# Replacements in a minibinder against endoribonuclease YbeY

The target was endoribonuclease YbeY from Eubacteriales.

Target sequence: MKLVKRKLVQIEEGLRLRKKEFTCYCRPMERIARRAAELEGLQNFEVQIILADNDFIHQLNRDYRQVDAPTDVISFPANDLEKPLAEALQEGLQPEMSEYGDAIFLGEIYISVDRAQEQAEEYGNTLEEELCFLTVHGMLHLMGYDHIEAADEQIMRAKQREILGRVQQKTVKN

Starting binder: SEAAKRAQRLHRGYFLTSFRYTTLRKEVAMKGVENMTDAERKQIEAYEAKLAELARLIPENPTEIKAYA

Here is the predicted structure of the unmutated complex.
Amino acid sequence: MKLVKRKLVQIEEGLRLRKKEFTCYCRPMERIARRAAELEGLQNFEVQIILADNDFIHQLNRDYRQVDAPTDVISFPANDLEKPLAEALQEGLQPEMSEYGDAIFLGEIYISVDRAQEQAEEYGNTLEEELCFLTVHGMLHLMGYDHIEAADEQIMRAKQREILGRVQQKTVKN
Amino acid sequence: SEAAKRAQRLHRGYFLTSFRYTTLRKEVAMKGVENMTDAERKQIEAYEAKLAELARLIPENPTEIKAYA
């Protein structure tokens, strides 16, 4: 095998002139993505996280969500879920598998580092904190959570707080 | 449905390939097109071929794609 250790949380950077700037965030993002999956009962999963700029994510948002504006994160699930992934698996879902068939493939998370930097400044968070928040948010979407209805939003927010290990009010100075 | 799953897979492949293609084109532009290596040229051609293939396979009236912000 060409790779002795295959990364199941693959972070791809399209910011080559700024690559050194974002290298230090890859390990925290991988760790929190693993924590999100583990708390949902997944030990063996694969996810692709893409660090992009506002221009690319704006195009995705316009083309696939019909919102003509940049956003901070867009997730594209590999699994067609009407409920959390753990429940769907218990009901017999045949999940998408990684290339080698050894892990459940969750899909892709695109994060705008431009938007993340703006939001970190606005909220008074470090960029690391913001990128980890967006990573968890994307992971929960890939695992079947949403926030369209108020009750679903409360569940998703509670999950986010558990994974991140922080009080939401501290982030917004409440 | 199987058709919706296939459409989702094709579109996801298209965005990721488009991202990689755009990134490589920016890298080449920044260093100067005259400094493009043969490996870079071949990779650009491969991405262009892959994008064309995916575009052909994606239905004209695309099924709604699941995307969450």

All structures, and every gain, loss or retention of binding, were computed rather than measured.

## F19L

In the starting binder, the first parent, F19 on helix 1 lay against target E12, G14, I50, A52 and F56. The leucine mutant was predicted to bind far worse and was discarded. It could not be placed reliably on the target, suggesting that this broad, partly hydrophobic patch needed the larger, flat ring.

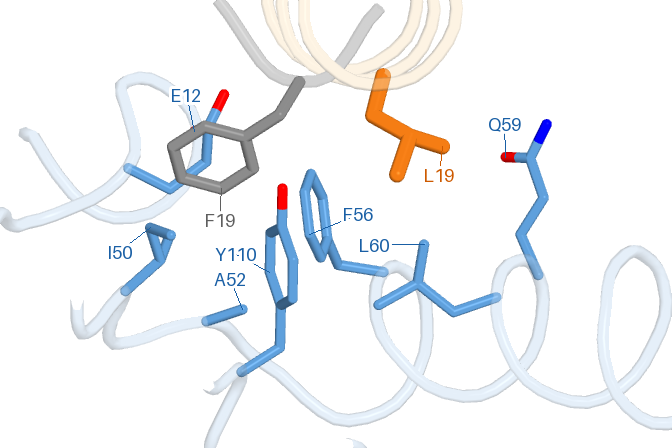
F19L near target I50, A52 and F56, with the old side chain gray, the new one orange and target residues blue. Throughout, dashed lines are the polar contacts of just the one model drawn; the description keeps to bonds found in a majority of the models.

## A69L

The binder's C-terminal A69 touched target R65, and its backbone hydrogen-bonded to target H137, H141 and H147. Predicted affinity increased with leucine, making this mutant the parent. L69 reached the target's A69 and I74 while keeping the bonds to H137 and H141. Added hydrophobic contact may have outweighed its lost contacts with R65 and H147.

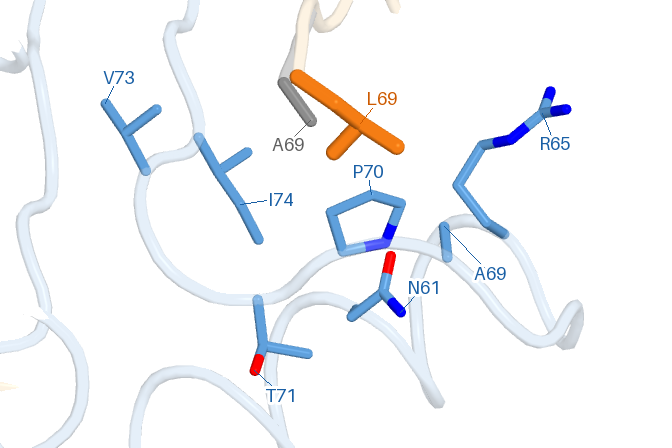
Binder A69L near target R65, A69 and I74.

## F15R

Binder F15, on helix 1, rested on target L60 and F76. Arginine outperformed it in silico and was carried forward. R15 retained both neighbors, added target Y64 and Y110, and formed a salt bridge with target E108. Its long aliphatic stem probably suited the hydrophobic surroundings while its charged tip paired with the acid.

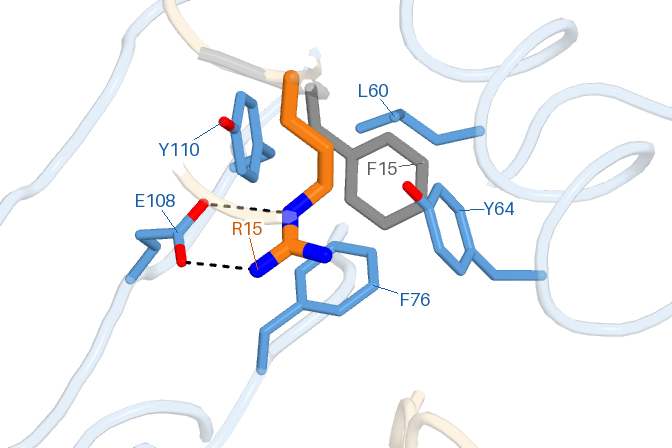
F15R among target L60, Y64, F76, E108 and Y110.

## K5R/P59K/L69A

Binder K5, on helix 1, grazed target Q94, and P59, on helix 2, had no lasting target contact. L69 now lay against target R65 and T71, its backbone bonded to H137, H141 and H147.

The combination was computed to be favorable and became the parent. R5 hydrogen-bonded to the Q94 backbone and formed a salt bridge with target E96, while K59 made no stable contact. The restored A69 kept only R65 and H137. With the replacements made together, none could be credited individually.

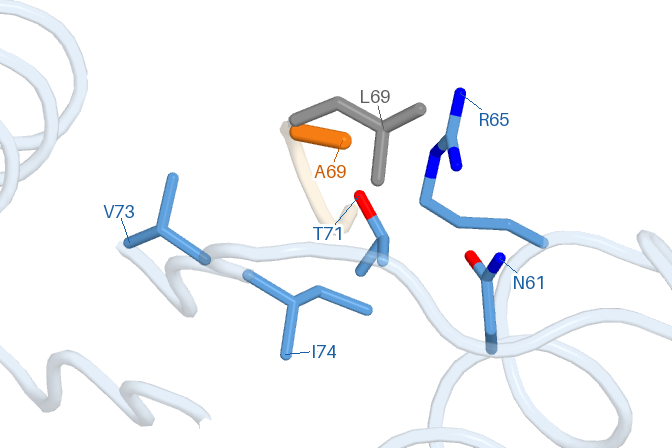
L69A near target R65, T71 and I74.

## Q8L/H11A/I65V

On binder helix 1, Q8 hydrogen-bonded to target D80, and H11 both touched and hydrogen-bonded to target Y64. I65, in the binder's tail, also leaned on Y64.

Predicted affinity was essentially unchanged, so the parent stayed. L8 and A11 merely brushed target A78 and Y64, respectively, while V65 touched Y64 and F76. The lost hydrogen bonds seemed dispensable, although compensation among the replacements was possible.

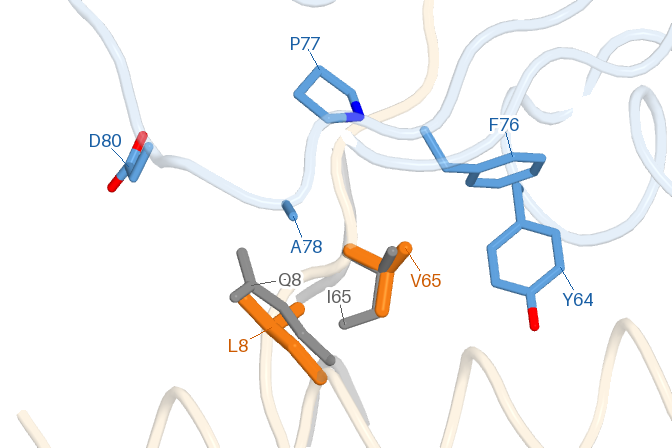
I65V and Q8L near target Y64, F76, A78 and D80.

## R15H/I65F/Y68N

Binder R15 paired with target E108 amid hydrophobic neighbors, and I65 touched target Y64. Binder Y68 lay against target P77 and H141 and made a backbone-to-backbone hydrogen bond with S75.

This mutant underperformed by a wide margin in silico and was dropped. H15 offered E108 a hydrogen bond in place of the salt bridge, F65 touched Y64 and F76, and N68 lost P77 but kept its other partners. Losing the charge at 15 or the ring at 68 could have mattered, but neither effect was isolated.

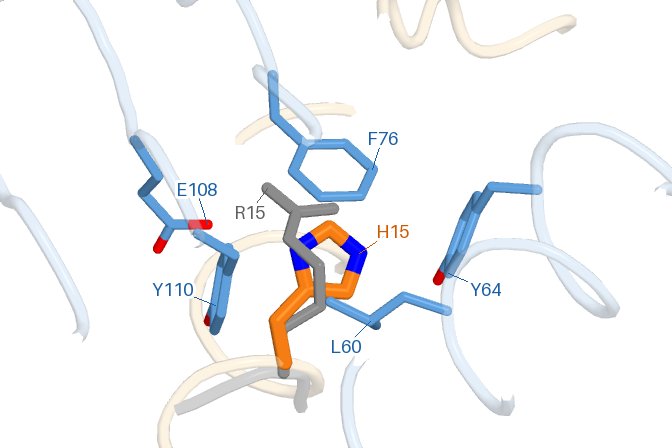
R15H among target L60, Y64, F76, E108 and Y110.

## S18L

Binder S18, on helix 1, sat against target F56. Leucine was predicted to bind about equally well and was not adopted. L18 still touched only F56, so the extra bulk apparently found little more to grip.

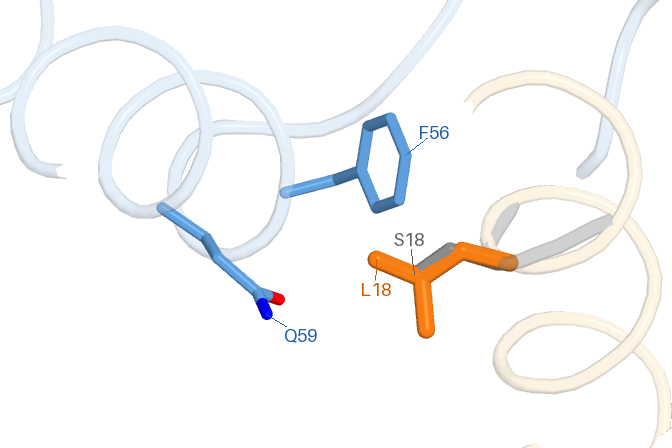
S18L beside target F56 and Q59.

## A69N

The parent's terminal A69 touched target R65 and bonded through its backbone to H137. Asparagine was computed to be neutral, and alanine remained. N69 added hydrogen bonds to target R65 and T71, plus backbone bonds to H141 and H147. Such bonds may only repay the cost of shedding water, but the contacts alone did not explain the tie.

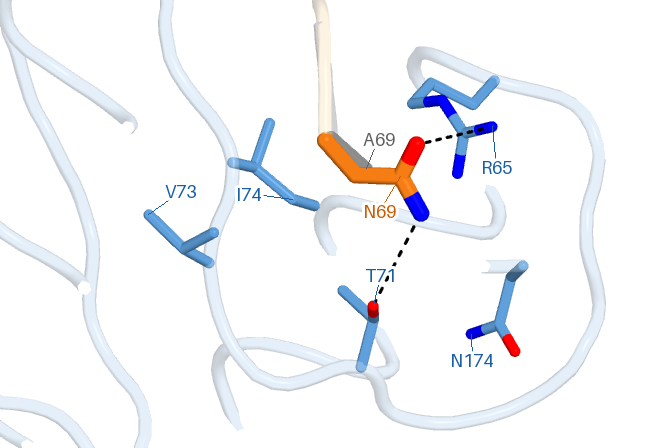
A69N near target R65, T71 and I74.

## R5K

Binder R5 engaged the target's Q94 backbone and E96 side chain. Returning it to lysine left predicted affinity about level, and the parent was retained. K5 scarcely reached either residue. Arginine's polar contacts therefore seemed to add little, which argued against K5R alone explaining the gain from K5R/P59K/L69A.

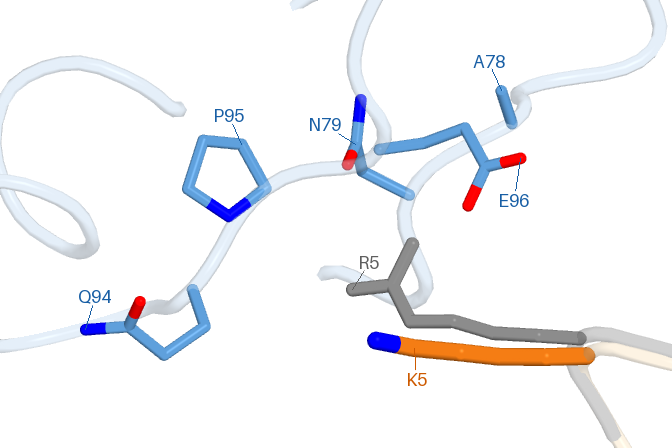
R5K near target Q94, P95 and E96.

## A67V

A67, in the binder's tail, nestled against target R65, I74 and F76. The valine mutant matched the parent in silico and was set aside. V67 exchanged I74 for target Y64, suggesting room for a larger hydrophobic group but little reward for it.

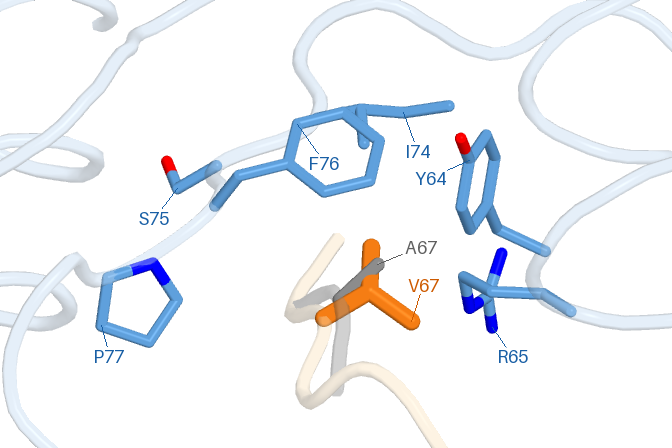
A67V near target Y64, R65, I74 and F76.

## R15Y

Binder R15 contacted target L60, Y64, F76 and Y110 and formed its salt bridge with E108. Predicted affinity decreased with tyrosine, so arginine stayed. Y15 kept the aromatic neighbors but lost L60 and could offer E108 no countercharge, though it did hydrogen-bond to it. As with phenylalanine, a neutral ring seemed less suitable here than a flexible cation.

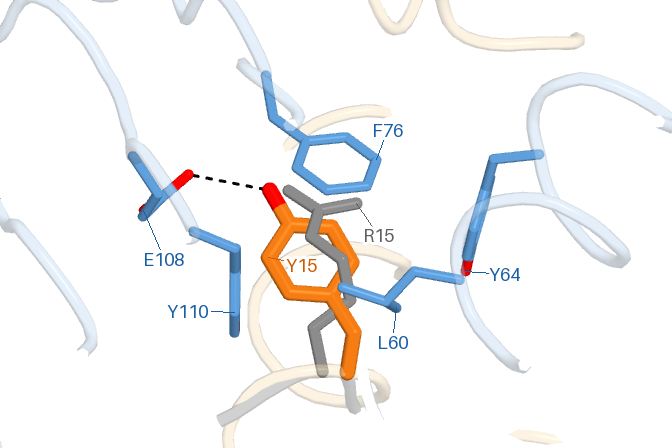
R15Y among target L60, Y64, F76, E108 and Y110.

## S18A

The parent's S18 touched only target F56. Alanine was predicted to bind much the same and was not carried forward. A18 preserved that contact, implying that the serine hydroxyl contributed little.

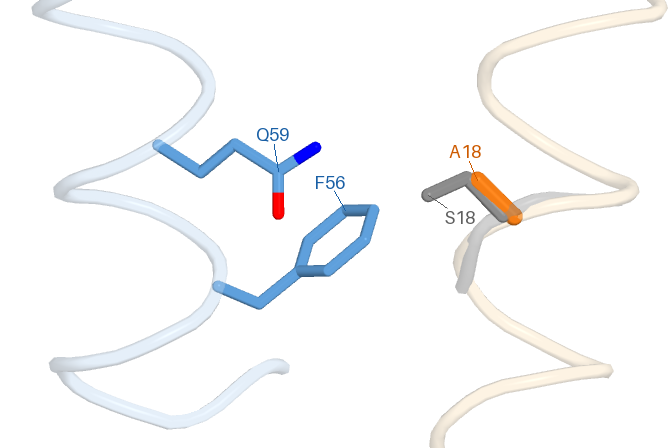
S18A beside target F56 and Q59.

## R15K

Binder R15 lay along target L60, Y64, F76 and Y110, with its charge at E108. Lysine performed comparably in silico, leaving the parent in place. K15 reproduced all these contacts, including the salt bridge. The useful feature thus appeared to be a positive charge on a long stem, which either residue could supply.

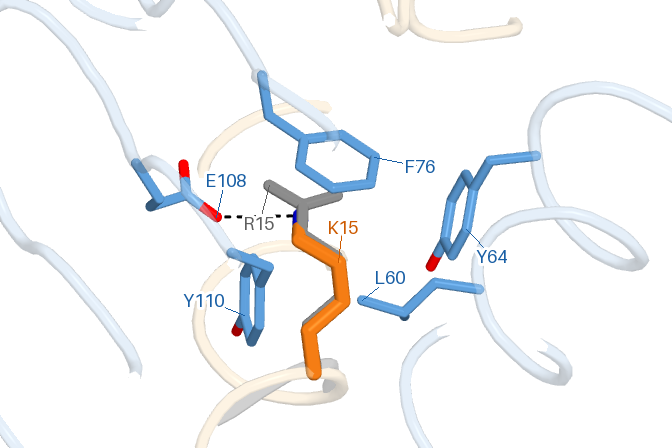
R15K among target L60, Y64, F76, E108 and Y110.

## H11Q

Binder H11 rested on target Y64 and hydrogen-bonded to it. Glutamine was computed to make no real difference, and histidine was kept. Q11 held the hydrogen bond without the packing. Together with the earlier mutant containing H11A, this suggested a tolerant position.

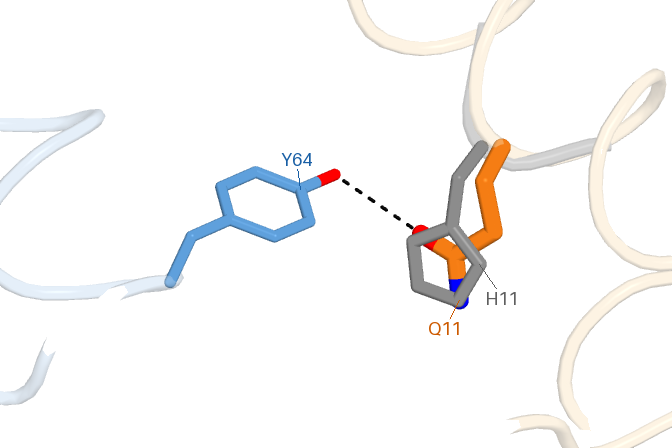
H11Q beside target Y64.

## R5F/R9Q/A67L

Binder R5 and R9, both on helix 1, formed salt bridges with target E96, and R5 also bonded to the Q94 backbone. Binder A67 touched target R65, I74 and F76.

Predicted affinity held roughly steady, and the parent stood. F5 lay against E96, Q9 hardly reached it, and L67 added target Y64. Either these salt bridges mattered little, or gains elsewhere, including a new bridge from binder R12 to target E108, offset their loss.

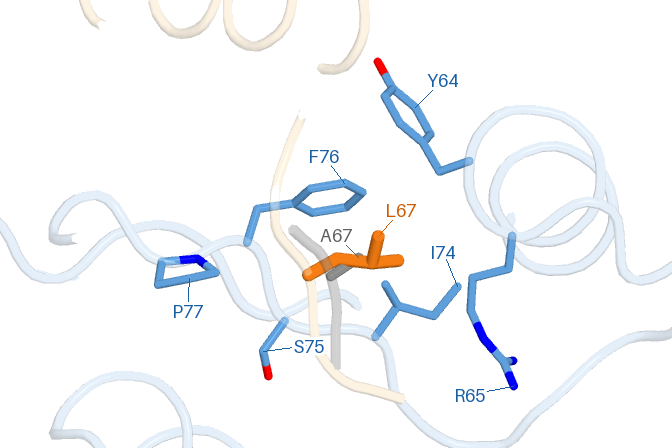
A67L near target Y64, R65, I74 and F76.

## The best design and what the target favors

The best design came from the K5R/P59K/L69A mutant and differed from the start by K5R/F15R/P59K. It was predicted to bind far better than the starting binder, with a confidently modelled interface.

Final binder: SEAARRAQRLHRGYRLTSFRYTTLRKEVAMKGVENMTDAERKQIEAYEAKLAELARLIKENPTEIKAYA

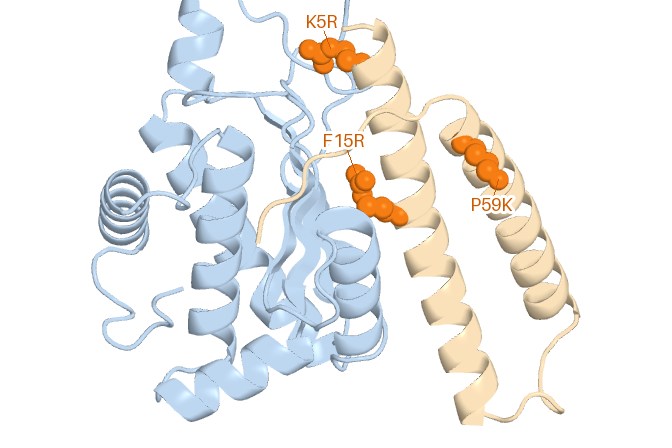
The final complex, with the target pale blue, the binder pale orange and side chains that differ from the start as orange spheres.

The predictions favored an interface carried by binder helix 1 and the C-terminal tail. At binder position 19, they favored phenylalanine over leucine against target I50, A52 and F56. At 15, they favored arginine or lysine, able to lie along target L60, Y64, F76 and Y110 and pair with E108. Shrinking F19 or placing a neutral ring at 15 were the clearest things to avoid.

In the tail, the models supported keeping Y68 against target S75, P77 and H141, although it was never replaced alone. Position 67 accepted alanine or valine, and leucine in combination. At 69, leucine improved on alanine in an early parent, yet the best design carried alanine, and asparagine tied with it; all shared a backbone bond to target H137.

Binder positions 5, 11 and 18 were permissive, as 8 and 9 appeared to be in combined mutants. Extra bulk at 18 and extra polar contacts at 5 or 69 brought no predicted benefit on their own.